The starting design is a 78-residue helical minibinder that lies across the strands and loops of its target, a DUF4251 domain-containing protein from Odoribacteraceae.

Target sequence: MKNIFLLFLCLASLMFTARAQENRKAKDSGFEKSIALAESNRFLIEVNRAFPLGGKSVDLFSNRGRITVTDSIAKGFLPFFGRAYSSLPGEDGGISFDGKMEKRELKVKEKKKGKHLLYRFSVKGENDTYELFLDITANGSCSLSVRSNRKSQISYEGTISPLPSGTPEH

Starting binder: DDDDDEDLDDYLDDEDLDDFELMILLAFLARKASRGQKLSERESELYSEFRKVMASADIDSTEYLELYREAWRRVVRQ

This is the structural model for those sequences.
């Protein structure tokens, strides 16, 4: 009785441990792919929904935002929703940039639900300097936060993926 | 309960919340609120304080990260 009971408890424990280990291996493998993309400095961010602070979220299906990172250059456009603290004549109100990334930082942070890859940089646009904060998880999902001088805080959700074929090198 | 979303405890346990974590926290709250999810009392308080900062900003809002950080500190230190 005691030996049979101990064997059953050991088998149950092994089964639970094996399931937890398989889930962790799958998450770690997906996360390693995201690290490789971010470290390559050759990736695409596409965003499909915007989350202005204090407002309703906005579906971007018909007006997607994109950022391409190619070596040291970030080029992108993001639809903006929120307060514009100042506007210049002819300004369309979106977030647009095509320039060198400054203050680039990449780090990993362990959270309760798994590892997060944190990638930040700043980049000059025409009339603003944008700071971009990417939070990337195991399945290539990301959250993008943007800070600027002339626009209220806004965030987006989307994905990280490889650059499309034919993207120029820098 | 068994929600796969982030929760606030991941951010409250970080004693040295930097600019990166602050921006992620802002995004987390905006996303959670927009999905119609119930905010906890602390999450609602943070979100309300963050909205006040956004509403009070002026033309030179590069310093508003410090205002958001002060708002976070007020809620966490309670």
């Amino acid at each position: 009785m005691k030996n049979i009971f101990l064997l059953f408890l050991c088998l149950a424990s092994l089964m639970f441990t094996a399931r937890a280990q398989e889930n962790r291996k799958a998450k770690d493998s997906g996360f390693e792919k995201s690290i490789a993309l971010a470290e390559s400095n050759r990736f695409l961010i596409e965003v499909n929904r915007a989350f202005p602070l204090g407002g309703k979220s906005v579906d971007l299906f018909s007006n997607r935002g994109r950022i391409t990172v190619t070596d040291s250059i970030a080029k992108g456009f993001l639809p903006f929703f929120g307060r514009a603290y100042s506007s210049l004549p002819g300004e369309d109100g979106g977030i647009s940039f095509d320039g060198k990334m400054e203050k680039r930082e990449l780090k990993v942070k362990e959270k309760k639900k798994g590892k997060h890859l944190l990638y930040r940089f700043s980049v000059k646009g025409e009339n603003d300097t944008y700071e971009l904060f990417l939070d990337i998880t195991a399945n290539g999902s990301c959250s993008l936060s943007v800070r600027s001088n002339r626009k209220s805080q806004i965030s987006y959700e989307g994905t990280i993926s490889p650059l499309p074929s034919g993207t120029p090198e820098h | 309960d068994d929600d796969d979303d982030e929760d606030l405890d991941d951010y409250l346990d970080d004693e040295d919340l930097d600019d990166f974590e602050l921006m992620i926290l802002l995004a987390f709250l905006a996303r959670k609120a927009s999905r119609g999810q119930k905010l906890s009392e602390r999450e609602s308080e943070l979100y309300s304080e963050f909205r006040k900062v956004m509403a009070s900003a002026d033309i030179d809002s590069t310093e508003y990260l410090e205002l958001y950080r002060e708002a976070w500190r007020r809620v966490v230190r309670q």

The binder's acidic first helix and the loop after it face the target's Lys107, Lys109 and Lys111. Its second helix crosses the target's Leu118 and Phe133, while its third and fourth meet the target around Leu53 and Arg147. All structures and changes in binding described here come from computation, not experiment.

The first design puts aspartate in place of Phe20, a second-helix residue resting against the target's Leu118, Tyr119, Arg120, Phe133 and Leu134. With this mutation, the binder is expected to bind more tightly. Asp20 still touches Phe133 and forms salt bridges with the target's Lys107 and Arg120, which probably outweigh repulsion from nearby Glu105. This becomes the best design so far.

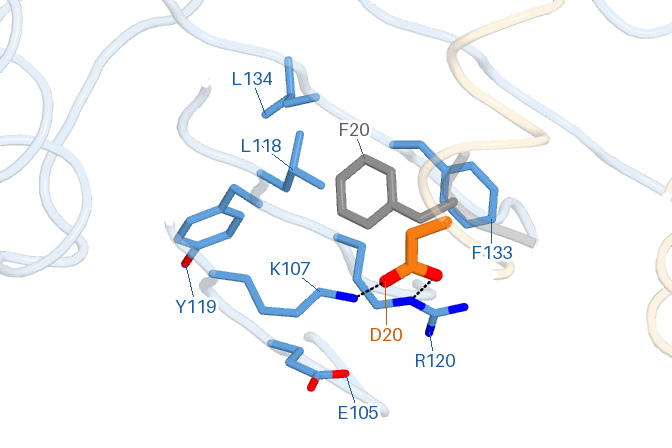
Aspartate (orange) in place of Phe20 (gray), with target residues in blue, including Glu105, Lys107, Arg120 and Phe133. Here and below, any dashes link polar atoms that lie close in one sampled model; the text goes by what most predictions agree on, which may be fewer bonds.

The next design has phenylalanine in place of Asp20, leucine in place of Met23 and lysine in place of Ala55. Asp20 holds its salt bridges, Met23 lies against the target's Phe133 and Arg147 with a backbone hydrogen bond to Ser145, and Ala55 has no lasting contact. With all three present, the binder's predicted hold loosens greatly. Phe20 trades the bridges for its old packing, Leu23 keeps only Phe133, and Lys55 finds no partner. Undoing the earlier gain likely explains part of the loss.

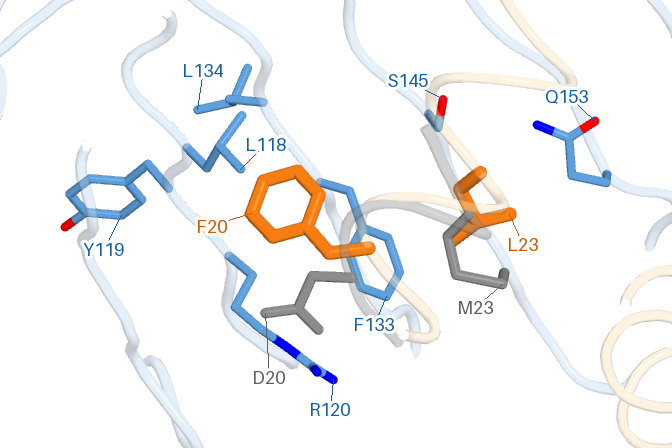
Phenylalanine in place of Asp20 and leucine in place of Met23, near the target's Arg120, Phe133 and Ser145.

Phenylalanine in place of Ser56 alters a third-helix position with no stable target contact. I'd call it about neutral for predicted binding. The ring also finds nothing to rest on, although the backbone of the binder's Ile59 gains a hydrogen bond to the target's Arg147. Ser56 stays.

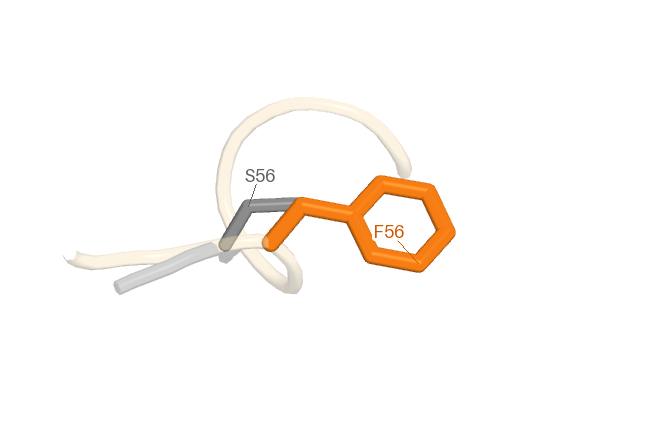
Phenylalanine in place of Ser56, with no target residue near enough to draw.

Another design combines glycine in place of Asp13, glutamate in place of Met23 and serine in place of Tyr68. On the target, Asp13 grazes Lys112, Met23 covers Phe133 and Arg147, and Tyr68 hydrogen-bonds to Gln153. Per the model, the set probably lowers affinity, and it is dropped. Glu23 keeps Phe133, bonds to the target's Ser145 and pairs with Arg147, but Gly13 and Ser68 lose touch, and the first helix sheds contacts. Those losses may outweigh the new salt bridge.

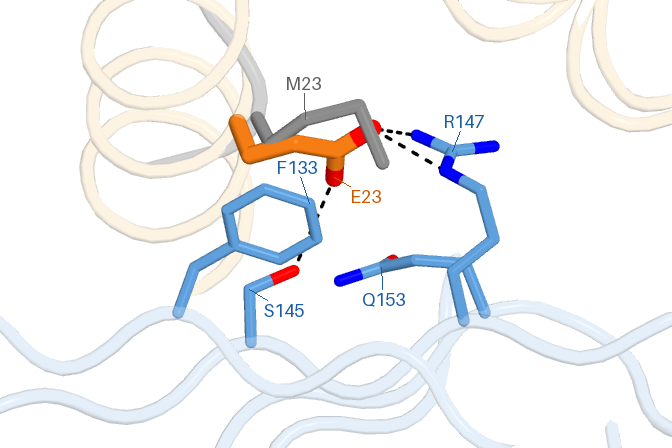
Glutamate in place of Met23, among the target's Phe133, Ser145, Arg147 and Gln153.

Leucine in place of Tyr11 changes a first-helix residue that nestles against the target's Lys111, His116 and Asp135 and hydrogen-bonds to that aspartate. With leucine, the binder is expected to bind far less tightly, so Tyr11 remains. Leu11 only brushes Lys111, and the binder's Asp7, Asp9 and Asp10 lose contacts too. The tyrosine's broad ring and hydroxyl seem to anchor this helix.

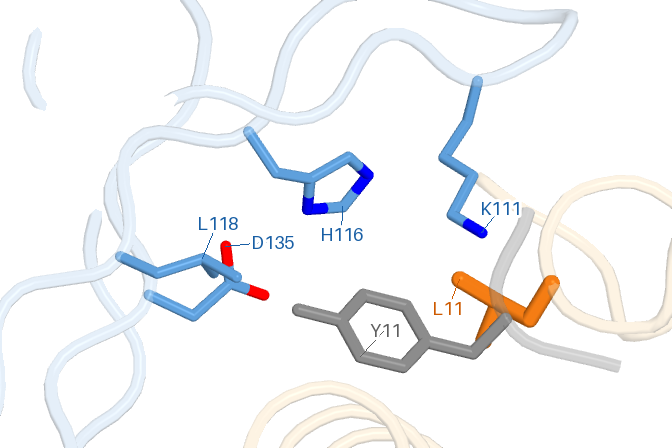
Leucine in place of Tyr11, beside the target's Lys111, His116, Leu118 and Asp135.

Next come threonine in place of Phe28 and serine in place of Arg31. Phe28 leans on the target's Asp135 and Ser143, while Arg31 touches its Phe51, bonds to Ser143 and pairs with Glu157. Provided both mutations are present, the modelled hold will loosen sharply, and neither is kept. Thr28 has no steady partner and Ser31 retains only Phe51, suggesting that these side chains are too short, though their shares of the loss are unknown.

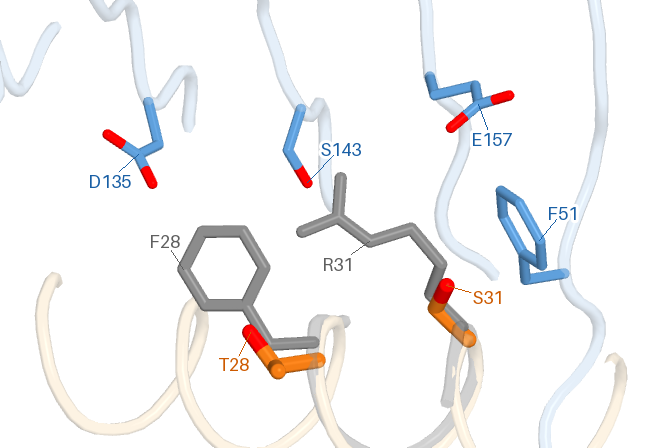
Threonine in place of Phe28 and serine in place of Arg31, with the target's Phe51, Asp135, Ser143 and Glu157.

The following design has glutamate in place of both Asp10 and Met23. Asp10 hydrogen-bonds to the target's His116 and its backbone from Lys112 to Gly114, and Met23 sits on its Phe133 and Arg147. I'd call the pair roughly neutral in prediction, and it is not adopted. Of those bonds Glu10 keeps only the one to Lys112, while Glu23 forms salt bridges with the target's Arg120 and Arg147. Gains and losses may cancel.

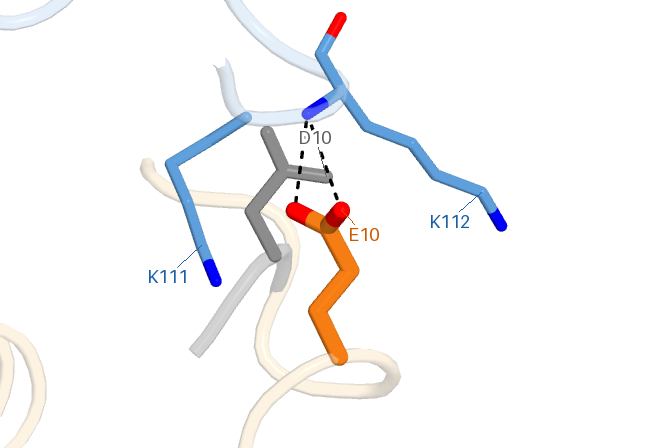
Glutamate in place of Asp10 near the target's Lys111 and Lys112, with the old binder laid onto the new pose.

In the third helix, lysine in place of Arg51 comes with alanine in place of Lys52. Arg51 touches the target's Leu53, whereas Lys52 has no regular partner. Per the model, the pair probably boosts affinity, and both join Asp20 in the best design so far. Lys51 meets the target's Gly54 as well as Leu53, Ala52 stays free, and some first-helix contacts disappear. The contacts do not clearly explain the gain.

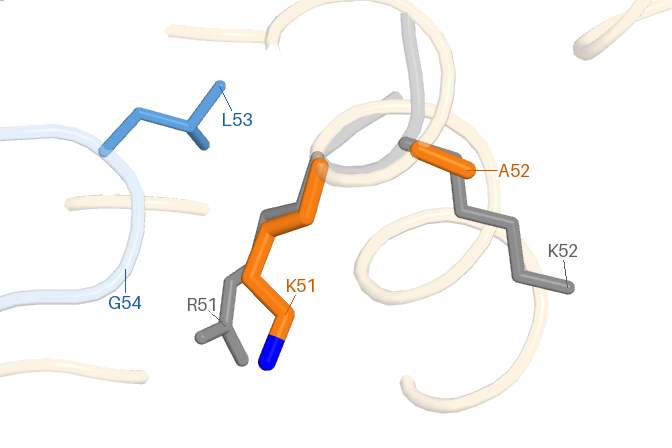
Lysine in place of Arg51 and alanine in place of Lys52, with the target's Leu53 and Gly54.

On that background come phenylalanine in place of Glu6 and leucine in place of Asp10. Glu6 skims the target's Lys113, while Asp10 lies along its Lys111 to Lys113, bonding to the backbone. With these mutations, the binder is expected to bind much more weakly, and both are discarded. Phe6 makes no lasting contact and Leu10 scarcely reaches Lys112. Nonpolar side chains offer neither negative charge nor hydrogen bonds, a likely mismatch for this run of lysines.

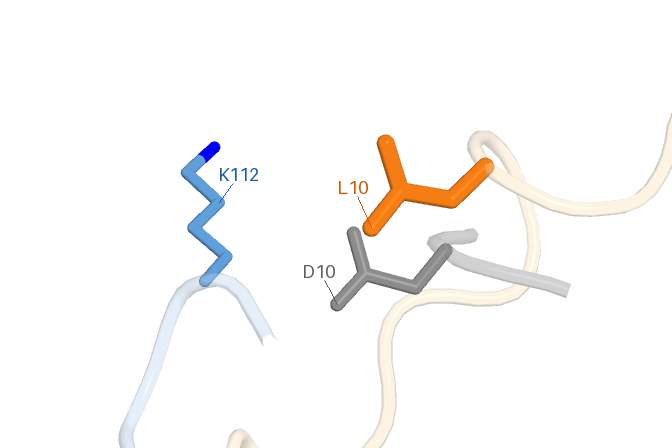
Leucine in place of Asp10 near the target's Lys112, with the old binder superimposed on the new pose.

Glutamine in place of Tyr47 changes a residue that rests on the target's Leu53 and bonds to the backbone of Gly54. With glutamine present, the computed hold stays about the same, and Tyr47 is retained. Gln47 hardly meets Leu53, but the binder's Asp9 and Tyr11 gain contacts. Either these compensate or this tyrosine contributes little.

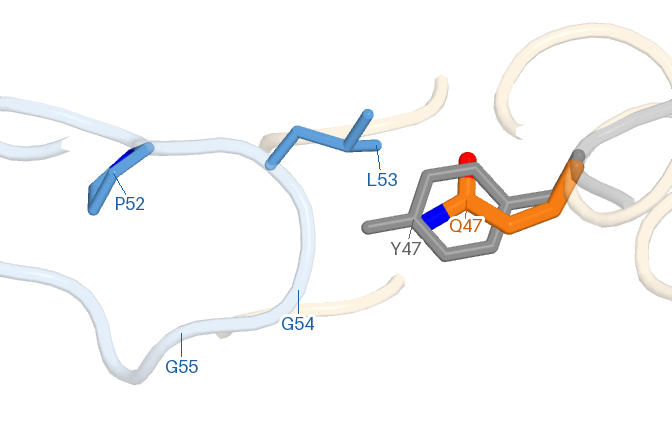
Glutamine in place of Tyr47, beside the target's Pro52, Leu53, Gly54 and Gly55.

A further design has leucine in place of Glu6, glutamate in place of Asp10 and arginine in place of Tyr11. The original residues line the target's Lys111 to Lys113, with Tyr11 also bonding to its Asp135. I'd call this a heavy loser for predicted binding, and it is set aside. Leu6 and Glu10 make no steady contact, and Arg11 brings positive charge close to Lys111. Losing Tyr11 was costly alone, so it plausibly contributes here.

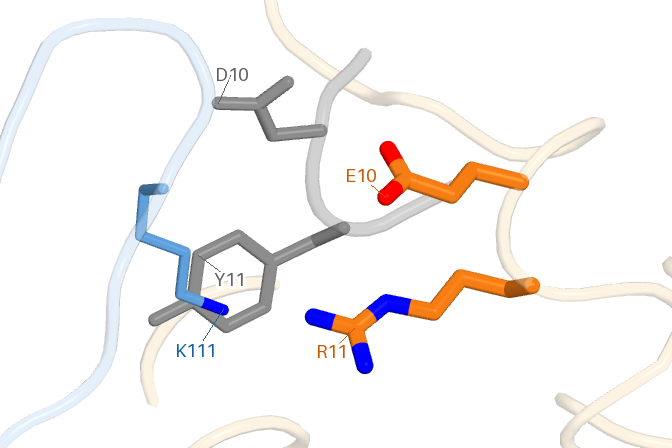
Glutamate in place of Asp10 and arginine in place of Tyr11 near the target's Lys111, with the old binder overlaid on the new pose.

Around the end of the third helix come aspartate in place of Met54, arginine in place of Asp58 and asparagine in place of Ile59. On the target, Met54 touches Leu53, Ser152 and Gln153, Asp58 grazes Arg147, and Ile59 meets Tyr85 and Asn149. Per the model, the trio probably raises affinity, making this the best design so far.

Asp54 preserves the packing and adds a bond to the backbone of Gln153. Arg58 lies on Tyr85 and bonds to the target backbone at Ser148, Asn149 and Lys151, while Asn59 only brushes Asn149. Arginine is well suited to donating hydrogen bonds to backbone carbonyls, which may offset its closeness to Arg147, but no single mutation can take the credit.

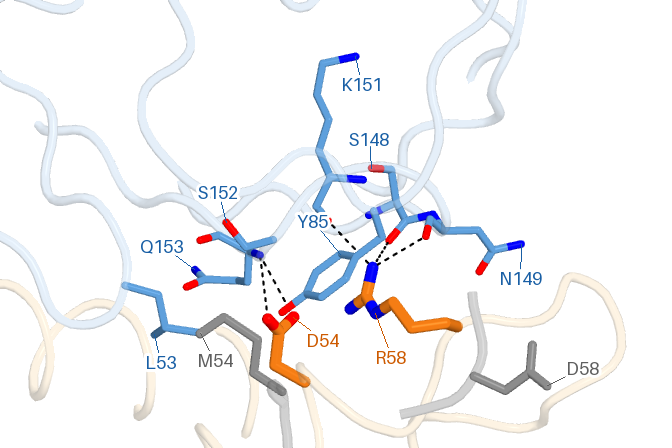
Aspartate in place of Met54 and arginine in place of Asp58, with target residues including Tyr85, Ser148, Asn149, Lys151 and Gln153.

Leucine in place of Ala27 enlarges a second-helix residue that lightly touches the target's Leu144, Ser145 and Ser155. With leucine, the binder is expected to bind less tightly, so Ala27 stays. Leu27 presses against the target's Phe133 and Ser143 to Ser145, yet the binder's Asp7 and Asp10 lose contacts. The added bulk may shift the binder at the first helix's expense.

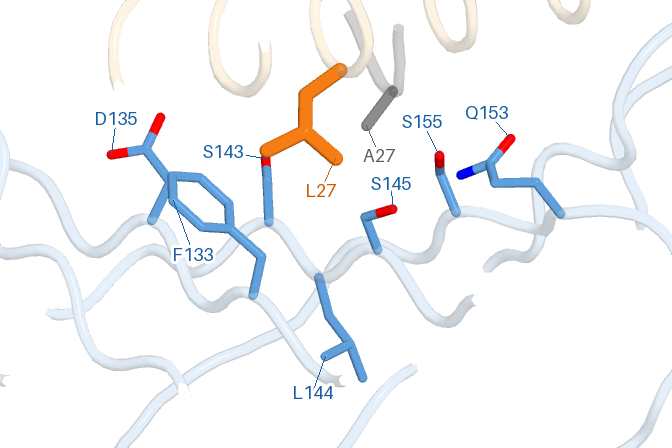
Leucine in place of Ala27, facing target residues including Phe133, Ser143, Leu144 and Ser145.

One turn along, asparagine in place of Ala30 alters a residue that just reaches the target's Phe51 and Ser155. Provided asparagine is present, the modelled grip will hold about steady, and Ala30 is kept. Asn30 touches the target's Leu53 and hydrogen-bonds to Gln153, Ser155 and the backbone of Phe51. These bonds may only repay the cost of stripping water from the amide.

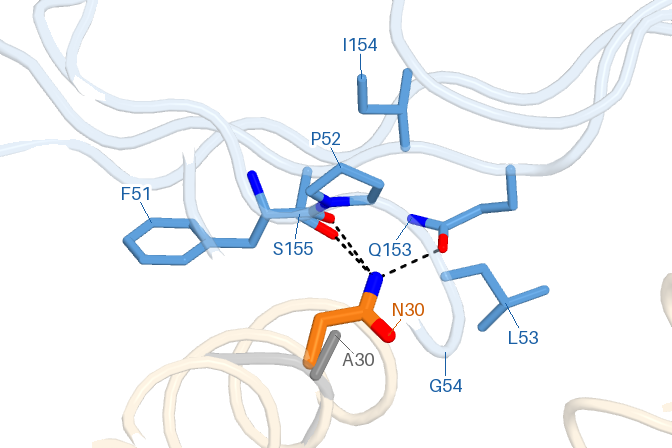
Asparagine in place of Ala30, near target residues including Phe51, Leu53, Gln153 and Ser155.

Glutamate in place of Met23 is then paired with methionine in place of Asp54. Met23 engages the target's Phe133, Ser145 and Arg147, and Asp54 its Leu53, Ser152 and Gln153. I'd call the pair a loser for predicted binding, and it is not carried forward. Glu23 keeps only Phe133, Met54 touches Leu53 and Arg147 without the bond to Gln153, and the binder's Arg58 leaves the target's Tyr85. Either mutation could be responsible.

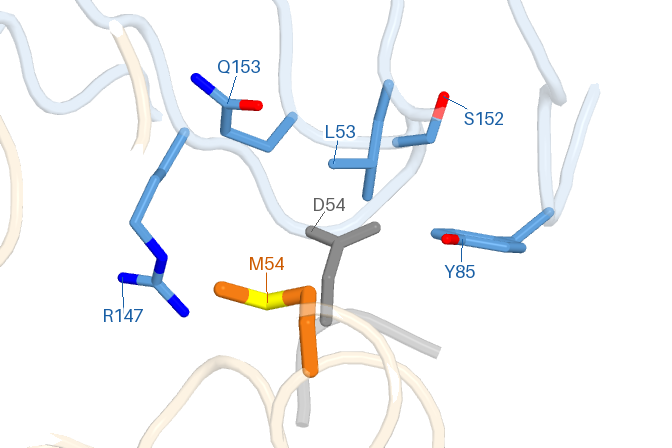
Methionine in place of Asp54, with the target's Leu53, Tyr85, Arg147, Ser152 and Gln153.

The best design overall carries Asp20, Lys51, Ala52, Asp54, Arg58 and Asn59. It is predicted to bind far better than the starting design, with a confidently modelled interface.

Final binder: DDDDDEDLDDYLDDEDLDDDELMILLAFLARKASRGQKLSERESELYSEFKAVDASARNDSTEYLELYREAWRRVVRQ

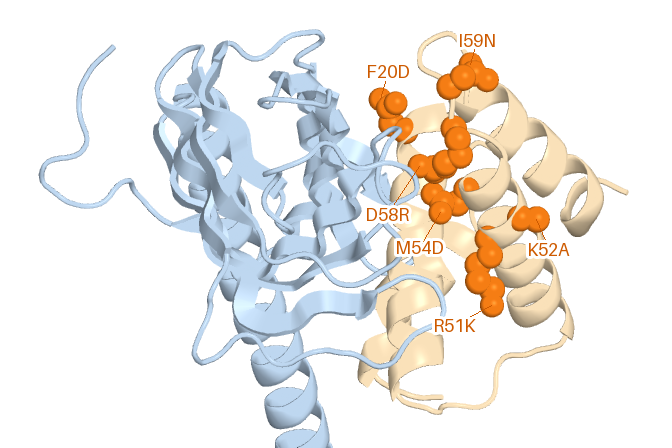
The final complex, with the target pale blue, the binder pale orange and side chains that differ from the start as orange spheres.

The predictions favor a binder that meets this target's lysines and Arg120 with acidic side chains, notably Asp20, and offers hydrogen-bond partners to exposed backbone, as Asp10 does at one end and Asp54 and Arg58 do at the other. They favor tyrosine at binder position 11 and, judged as a pair, an aromatic ring at 28 and a long basic side chain at 31. Lys51 with Ala52, and Asp54 with Arg58 and Asn59, are supported only as groups. Methionine suits position 23, where no design replacing it comes out ahead, while positions 30, 47 and 56 tolerate the mutations tried. The predictions argue against removing Tyr11, making positions 6 and 10 nonpolar together, shortening 28 and 31 together, or enlarging Ala27 to leucine, even though that adds local contact.